Designing a minibinder against a DUF86 domain-containing protein

The target is a DUF86 domain-containing protein from Pseudomonadota.

Target sequence: MPPKGILRARAYVEHILAAAERIRLYTARLSEDEFRASSMTQDAVIRNLEVIGEACRNILRHHPDFAAAHPDIPWRSPYEMRNALAHAYFAVDLATTWQTIQTDLPAFAALVSALLPEPP

Starting minibinder: SPMTEAERKKTLEVVNARLILIKKWIRNYKISKEDKKKFEKYKKLAEDPNVDLRKLSPKVKKLAAKVNKVVLKQNQ

In silico complex, binder last:
């Protein structure tokens, strides 16, 4: 039976995975040009990147032993990535956002998915 | 016991995910020549359909942990 702190940290991992899956679904049928043409999709993607970044920050802040047990996972990168996108104030860097959701985010999701127990 | 096809596919997915993120760190941070050489070696091994993933996966995980520690120090 895992300790309660591990169960709480895993809940943040589940939030990360759910937000990453929403981004995948929102963009699954889009080209980059279509993504760049849709401010509603852009806003939905950015919101979910914020959810991911905040979940990673909460793991670091409230579950440092869990984060330290997985030193191979870059817990700060999704938070720093979200902040960099937000600092493009009034002009989101859409090319970087698109590359992030097509390559970096799926890779990160695969890593953190491995932290959850296998489904029965 | 031998790795099933499903276990092999999942393990390779994780190995490749780590390599993608290590590549991003190498591009954006000052990473040692030794660790860059390990990355190139492990990337080539991950492309080999006959690779022993039980041996490769822990090595890639260890490299990822080492590189992440370097990245954290450079962000201080």
């Amino acid at each position: 039976m895992p300790p309660k702190g591990i169960l709480r940290a895993r809940a943040y991992v589940e939030h990360i995975l759910a937000a990453a899956e929403r981004i995948r679904l929102y963009t699954a049928r889009l080209s980059e040009d279509e993504f760049r043409a849709s401010s509603m999709t852009q806003d939905a993607v950015i919101r979910n990147l914020e959810v991911i970044g905040e979940a990673c920050r909460n793991i670091l802040r409230h579950h440092p032993d869990f984060a330290a047990a997985h030193p191979d996972i870059p817990w700060r990168s999704p938070y720093e990535m979200r902040n960099a996108l937000a600092h493009a104030y009034f002009a989101v860097d859409l090319a970087t956002t698109w590359q992030t959701i097509q390559t970096d985010l799926p890779a990160f999701a695969a890593l953190v998915s491995a932290l959850l127990p296998e489904p029965p | 016991s031998p790795m099933t096809e499903a276990e092999r596919k999942k393990t390779l997915e994780v190995v490749n995910a780590r390599l993608i993120l290590i590549k991003k760190w190498i591009r954006n941070y000052k990473i040692s020549k030794e660790d860059k050489k390990k990355f190139e070696k492990y990337k080539k091994l991950a492309e080999d359909p006959n690779v022993d993933l039980r041996k490769l996966s822990p090595k890639v995980k260890k490299l990822a942990a080492k590189v992440n520690k370097v990245v954290l120090k450079q962000n201080q």

All structures and binding outcomes here are computed, and none has been measured.

Round 1 makes the replacement M3L in the binder, and it is computed to be favorable. Position 3 lies in a loop, where neither methionine nor leucine keeps a steady contact with the target, so the contacts do not explain the gain. The Leu3 design becomes the running best.

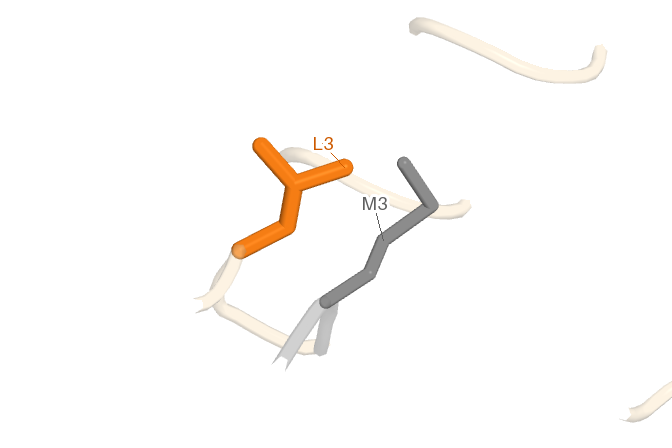
Close-up of M3L, with the old side chain gray and the new one orange; target residues, blue in these views, are too far away to be drawn here. These views use one predicted model apiece and draw its polar contacts as dashes; only those that persist from model to model count as bonds in the text.

Round 2 tries N68R, and the modelled interaction gets much weaker. The binder's Asn68, on helix 3, hydrogen-bonds to the backbone of target Pro71 and Ile73 and rests against Pro74. With arginine there, no reliable binding arrangement emerges. A short amide can meet a loop's backbone at close range, which a long, charged side chain probably cannot do from the same spot. Asn68 stays.

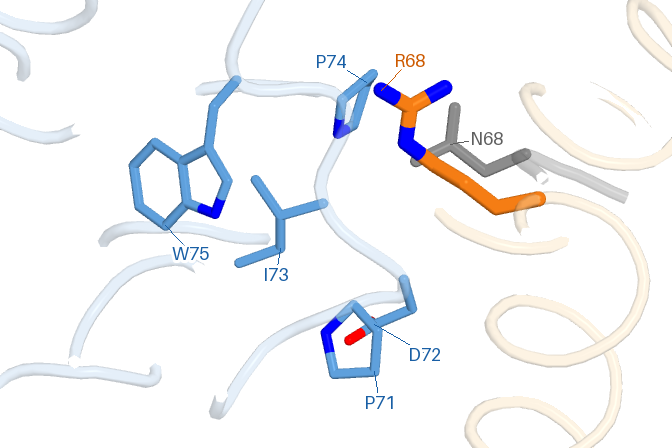
N68R beside target residues Pro71 through Trp75.

Round 3 combines K10R+A17W+A64N, a set computed to be strongly unfavorable. On binder helix 1, Lys10 only grazes target Ser113 and Glu118, while Ala17 sits against Ala107 and Leu111. On helix 3, Ala64 touches target Asp72. The variant has no convincing placement on the target and is dropped. Tryptophan in a space fitted to a methyl group is a likely cause, though the replacements cannot be judged separately.

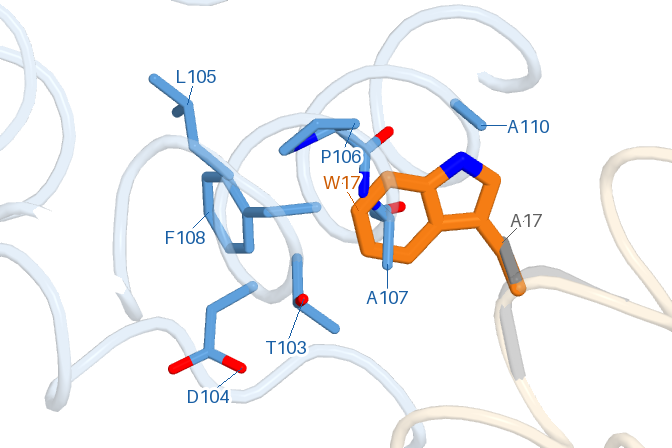
A17W overlaid on the earlier pose, with target residues including Asp104, Ala107 and Ala110.

Round 4 pairs A17Y+K61Q. The modelled interaction weakens sharply, and the binder again lacks a dependable pose. Tyrosine puts another large ring where Ala17 meets target Ala107 and Leu111, and glutamine removes a positive charge from the helix 3 residue lying against target Asp72. Crowding at position 17 would fit both this round and the previous one, but remains an inference. Neither replacement is kept.

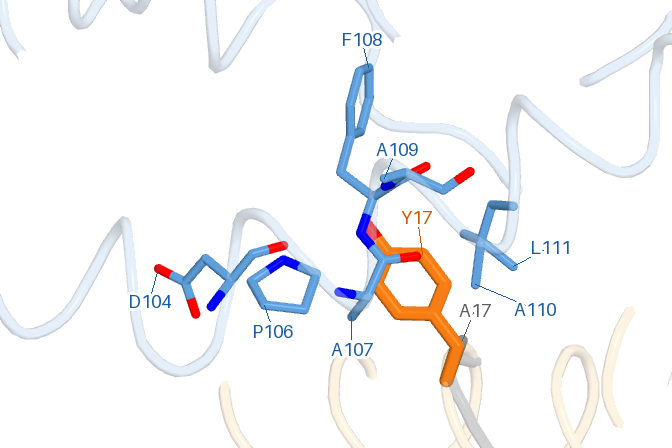
A17Y overlaid on the earlier pose, near target Ala107, Ala110 and Leu111.

Round 5 tests K10M+V14K+N68L, which is computed to be very unfavorable. The model cannot place this binder with confidence. Binder Lys10 was only at the fringe of the interface, but Val14 lightly brushed target Ala110, Leu111 and Ala114, a nonpolar patch poorly suited to lysine. Leucine at 68 is close to asparagine in size, yet its side chain cannot hydrogen-bond to the target's loop. Either change could be costly, and the running best stands.

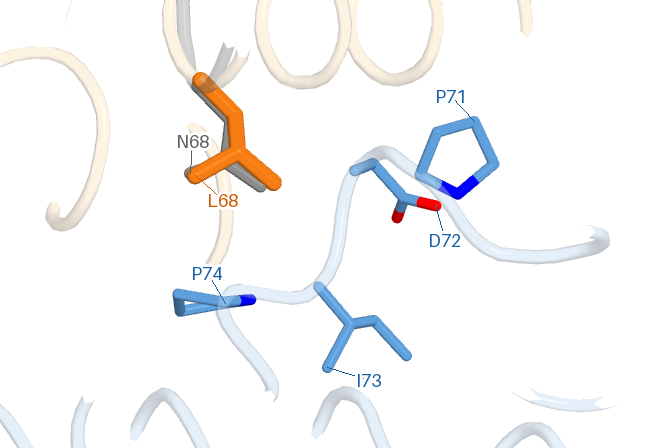
N68L overlaid on the earlier pose, beside target Pro71, Asp72, Ile73 and Pro74.

Round 6 brings I20V+L21F, and the modelled interaction gets stronger. Both positions are on binder helix 1. Valine keeps the contact that isoleucine made with target Ala107. In the running best, Leu21 lies against target Pro74 and Leu111; phenylalanine holds on to these and also reaches Asp104, Ala107 and Phe108. The binder's Arg18 also settles against target Asp72.

The broad ring appears to fill the mostly nonpolar space between the target's loop and helix more completely. That makes Phe21 the likelier contributor, although it is not tested apart from Val20. Both carry forward.

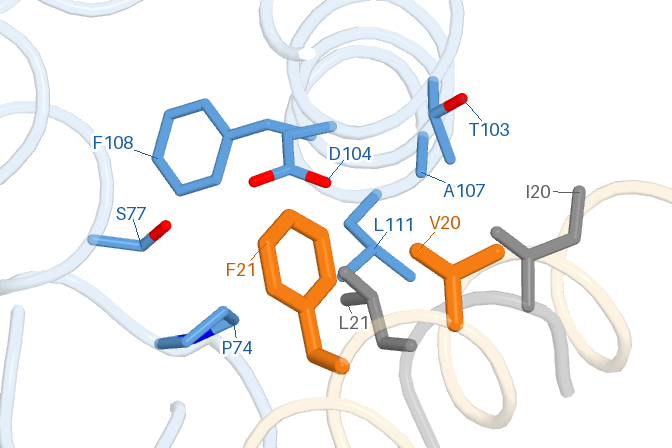
I20V+L21F among target Pro74, Ser77, Thr103, Asp104, Ala107, Phe108 and Leu111.

Round 7 makes the single replacement R18L. It is computed to be highly unfavorable, leaving no trustworthy pose. Arg18, on binder helix 1, does two jobs: it lies against target Leu111, and it forms a salt bridge with target Asp72. Leucine could offer nonpolar contact but has no charge to pair with the aspartate, which suggests that the salt bridge helps anchor the binder. Arg18 is retained.

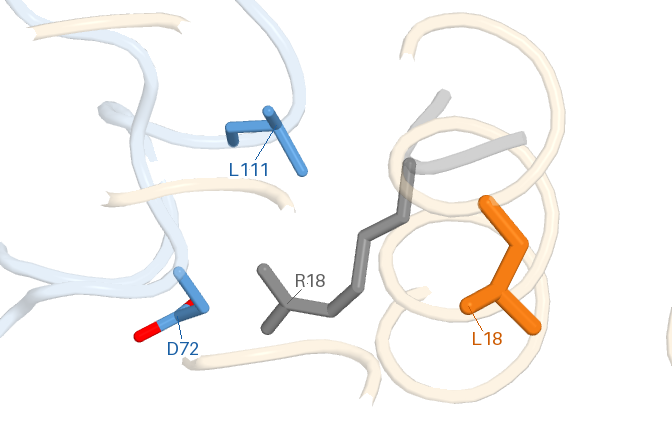
R18L overlaid on the earlier pose, with target Asp72 and Leu111.

Round 8 tries N68Y, and the modelled interaction becomes far weaker. The hydrogen bond from binder Asn68 to the backbone of target Pro71 is gone, and tyrosine only skims that proline. The whole binder shifts, and its Arg18 no longer packs against target Asp72. Arginine, leucine and tyrosine have now all appeared at 68 in poorer designs, so the position seems to need both the compact size and the hydrogen bonding of asparagine. The running best is unchanged.

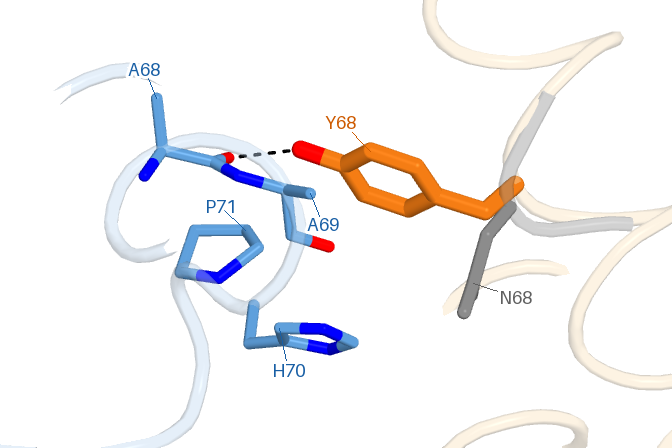
N68Y with the old binder overlaid on the new pose, near target Ala68, Ala69, His70 and Pro71.

Round 9 joins F21E+K38L, and the pair is computed to be strongly unfavorable. No clear binding mode survives. Binder Lys38, on helix 2, had no lasting contact with the target, so suspicion falls on position 21. Glutamate there would put a negative charge among target Pro74, Ala107, Phe108 and Leu111, and next to the like-charged Asp104. Both replacements are discarded.

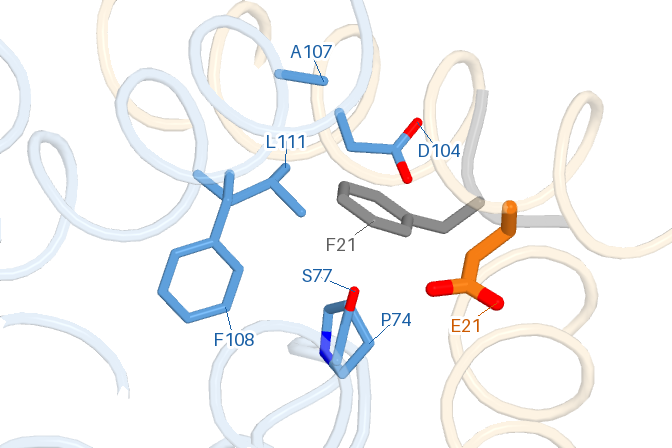
F21E overlaid on the earlier pose, among target Pro74, Asp104, Ala107, Phe108 and Leu111.

Round 10 tests K10Q+A17S+A65D. The modelled interaction is much weaker, with no settled pose. Glutamine cannot keep the salt bridge that binder Lys10 makes with target Glu118 in the running best. Serine is small, but brings a hydroxyl to the nonpolar contact with target Ala107 and Leu111. On helix 3, Ala65 touches target Pro71 and Asp72, so an aspartate there may be repelled. Any of these could contribute, and none is kept.

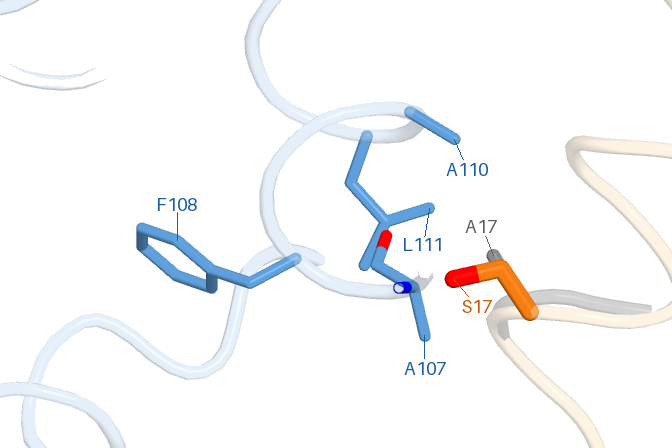
A17S overlaid on the earlier pose, facing target Ala107, Phe108, Ala110 and Leu111.

Round 11 combines V14L+V70L+L72E, and this set is computed to be favorable. Where binder Val14 hardly reached target Ala110 and Leu111, the longer leucine packs against both and against Ala114. On helix 3, the binder's Glu72 keeps leucine's contact with target Arg76 and adds a salt bridge to it. Position 70 has no steady target contact with either side chain.

The salt bridge from binder Lys10 to target Glu118 disappears, as does the contact between binder Ala65 and target Asp72. Fuller packing and the new charge pair plausibly outweigh these losses, though their shares are unknown. All three replacements enter the running best.

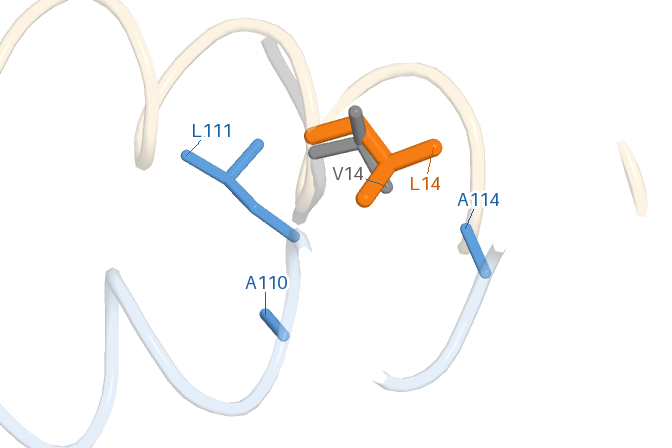
V14L against target Ala110, Leu111 and Ala114.

Round 12 makes K61A, and the modelled interaction stays about the same. Binder Lys61 lies against target Asp72 without forming a salt bridge, and alanine still touches that residue. The lysine's length and charge therefore seem to add little, in contrast to Arg18 beside the same aspartate. With nothing gained, Lys61 stays.

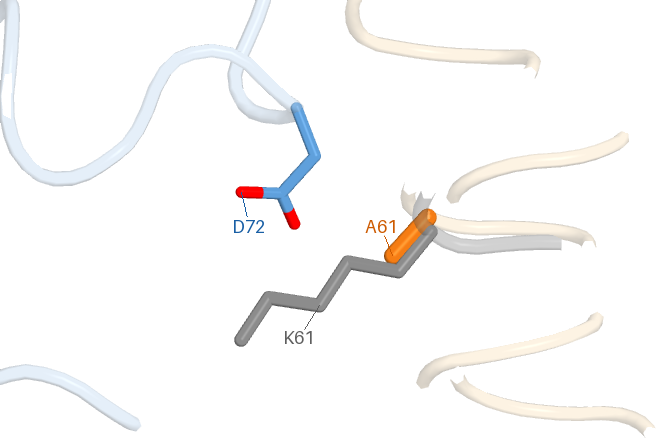
K61A beside target Asp72.

Round 13 pairs E13F+K61R, which is computed to be unfavorable. Phenylalanine on binder helix 1 touches target Ala110 as glutamate did, and arginine touches target Asp72 as lysine did. Binder Lys10 even regains its salt bridge with target Glu118. These contacts do not account for the decline, and the pair is set aside.

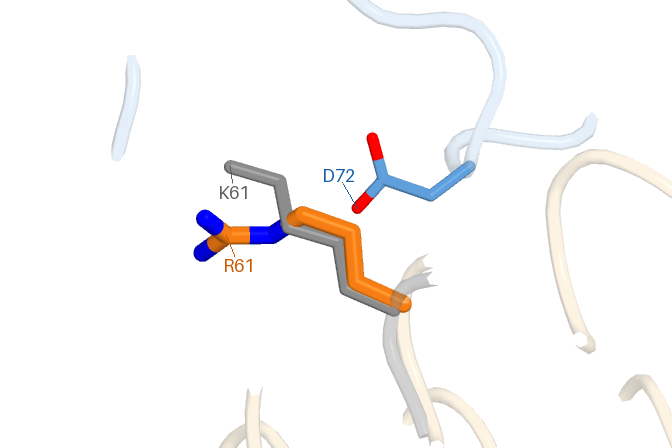
K61R beside target Asp72.

Round 14 tries E13K, and the result is computed to be roughly neutral. Lysine keeps the contact with target Ala110, suggesting that the sign of the charge matters little at this binder position. Elsewhere, binder Lys10 pairs with target Glu118 again, while binder Leu14 loses touch with Ala110. The running best keeps Glu13.

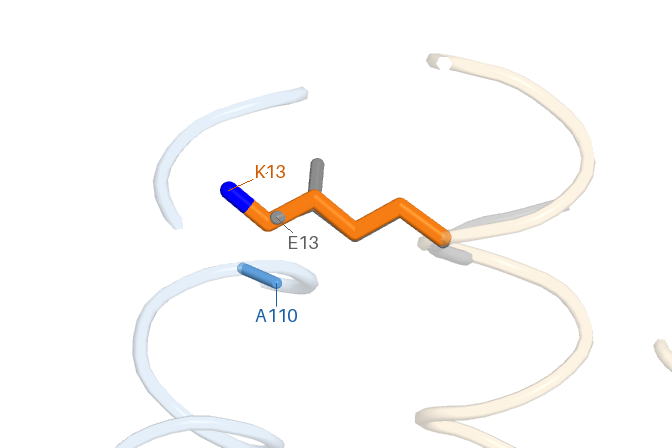
E13K next to target Ala110.

Round 15 tests L14Y+A64K. The modelled interaction gets far weaker, and the binder's placement becomes uncertain. Leu14 fitted against target Ala110, Leu111 and Ala114, where a rigid tyrosine with a polar tip may be too much. Lysine at 64 might seem a good partner for target Asp72, but alanine already touches that residue, so room may be short. The cause cannot be pinned on either, and both are dropped.

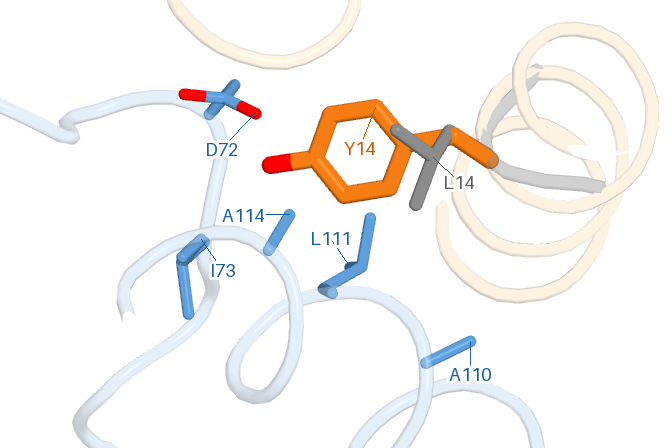
L14Y overlaid on the earlier pose, with target Asp72, Ile73, Ala110, Leu111 and Ala114.

Round 16 makes K61H, with little change in the modelled interaction. Histidine keeps the binder's contact with target Asp72 and adds a hydrogen bond to it. A polar bond that is open to water often gains little, since water offers similar partners, and that may be the case here. Lys61 remains.

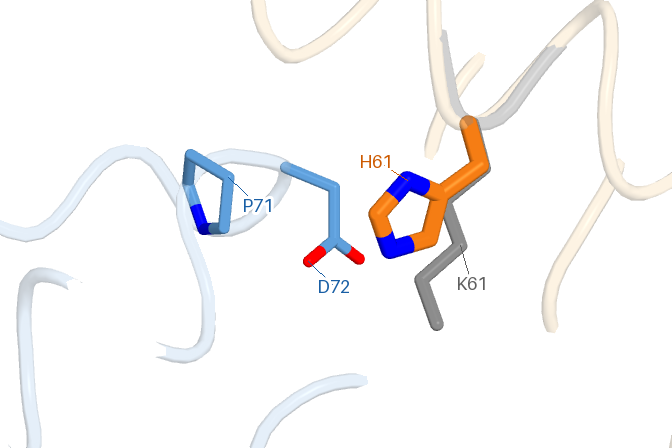
K61H near target Pro71 and Asp72.

Round 17 tries N75R, which is computed to be essentially neutral. Near the end of binder helix 3, Asn75 hydrogen-bonds to target Glu80, and arginine instead lies against it and forms a salt bridge. Trading one polar link for another may simply come out even. The replacement is not carried forward.

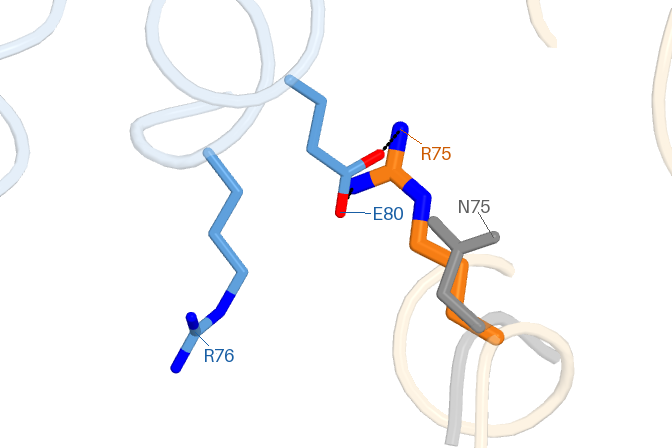
N75R with target Arg76 and Glu80.

The best design overall is the one from round 11, carrying M3L+V14L+I20V+L21F+V70L+L72E. It is predicted to bind far better than the starting design, and its interface is modelled with confidence.

Final minibinder: SPLTEAERKKTLELVNARLVFIKKWIRNYKISKEDKKKFEKYKKLAEDPNVDLRKLSPKVKKLAAKVNKLVEKQNQ

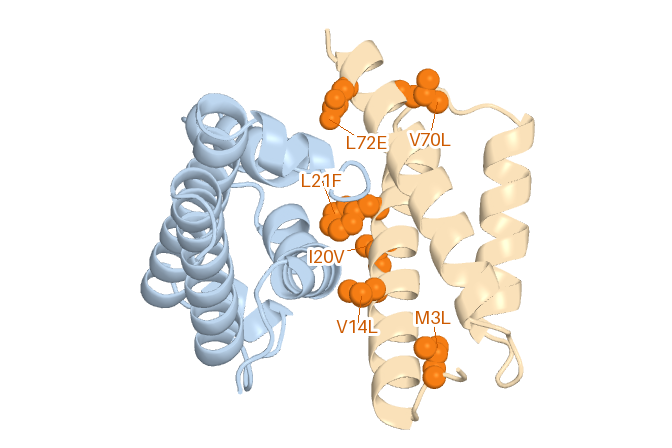
The whole final complex, with the target pale blue, the binder pale orange and the side chains that differ from the start as orange spheres.

Against this target, the predictions favor a closely fitted nonpolar face on binder helix 1. That means leucine at 14 against target Ala110, Leu111 and Ala114, alanine at 17 against Ala107 and Leu111, valine at 20 beside Thr103 and Ala107, and phenylalanine at 21 spanning Pro74, Phe108 and Leu111. These preferences come from combined replacements, so each is less certain on its own.

The clearest single-residue evidence favors keeping binder Arg18, paired with target Asp72, and binder Asn68, hydrogen-bonded to the backbone of the loop around target Pro71. The best design also pairs binder Glu72 with target Arg76 and binder Lys24, which was never varied, with target Asp104. Binder positions 13, 61 and 75 accept some replacements without predicted benefit, even when a new polar bond appears.

The predictions argue against removing the charge at 18 or replacing the asparagine at 68. More tentatively, they discourage charge at 14 or 21, tyrosine at 14, large rings or serine at 17, and larger polar side chains in place of the binder's alanines at 64 and 65.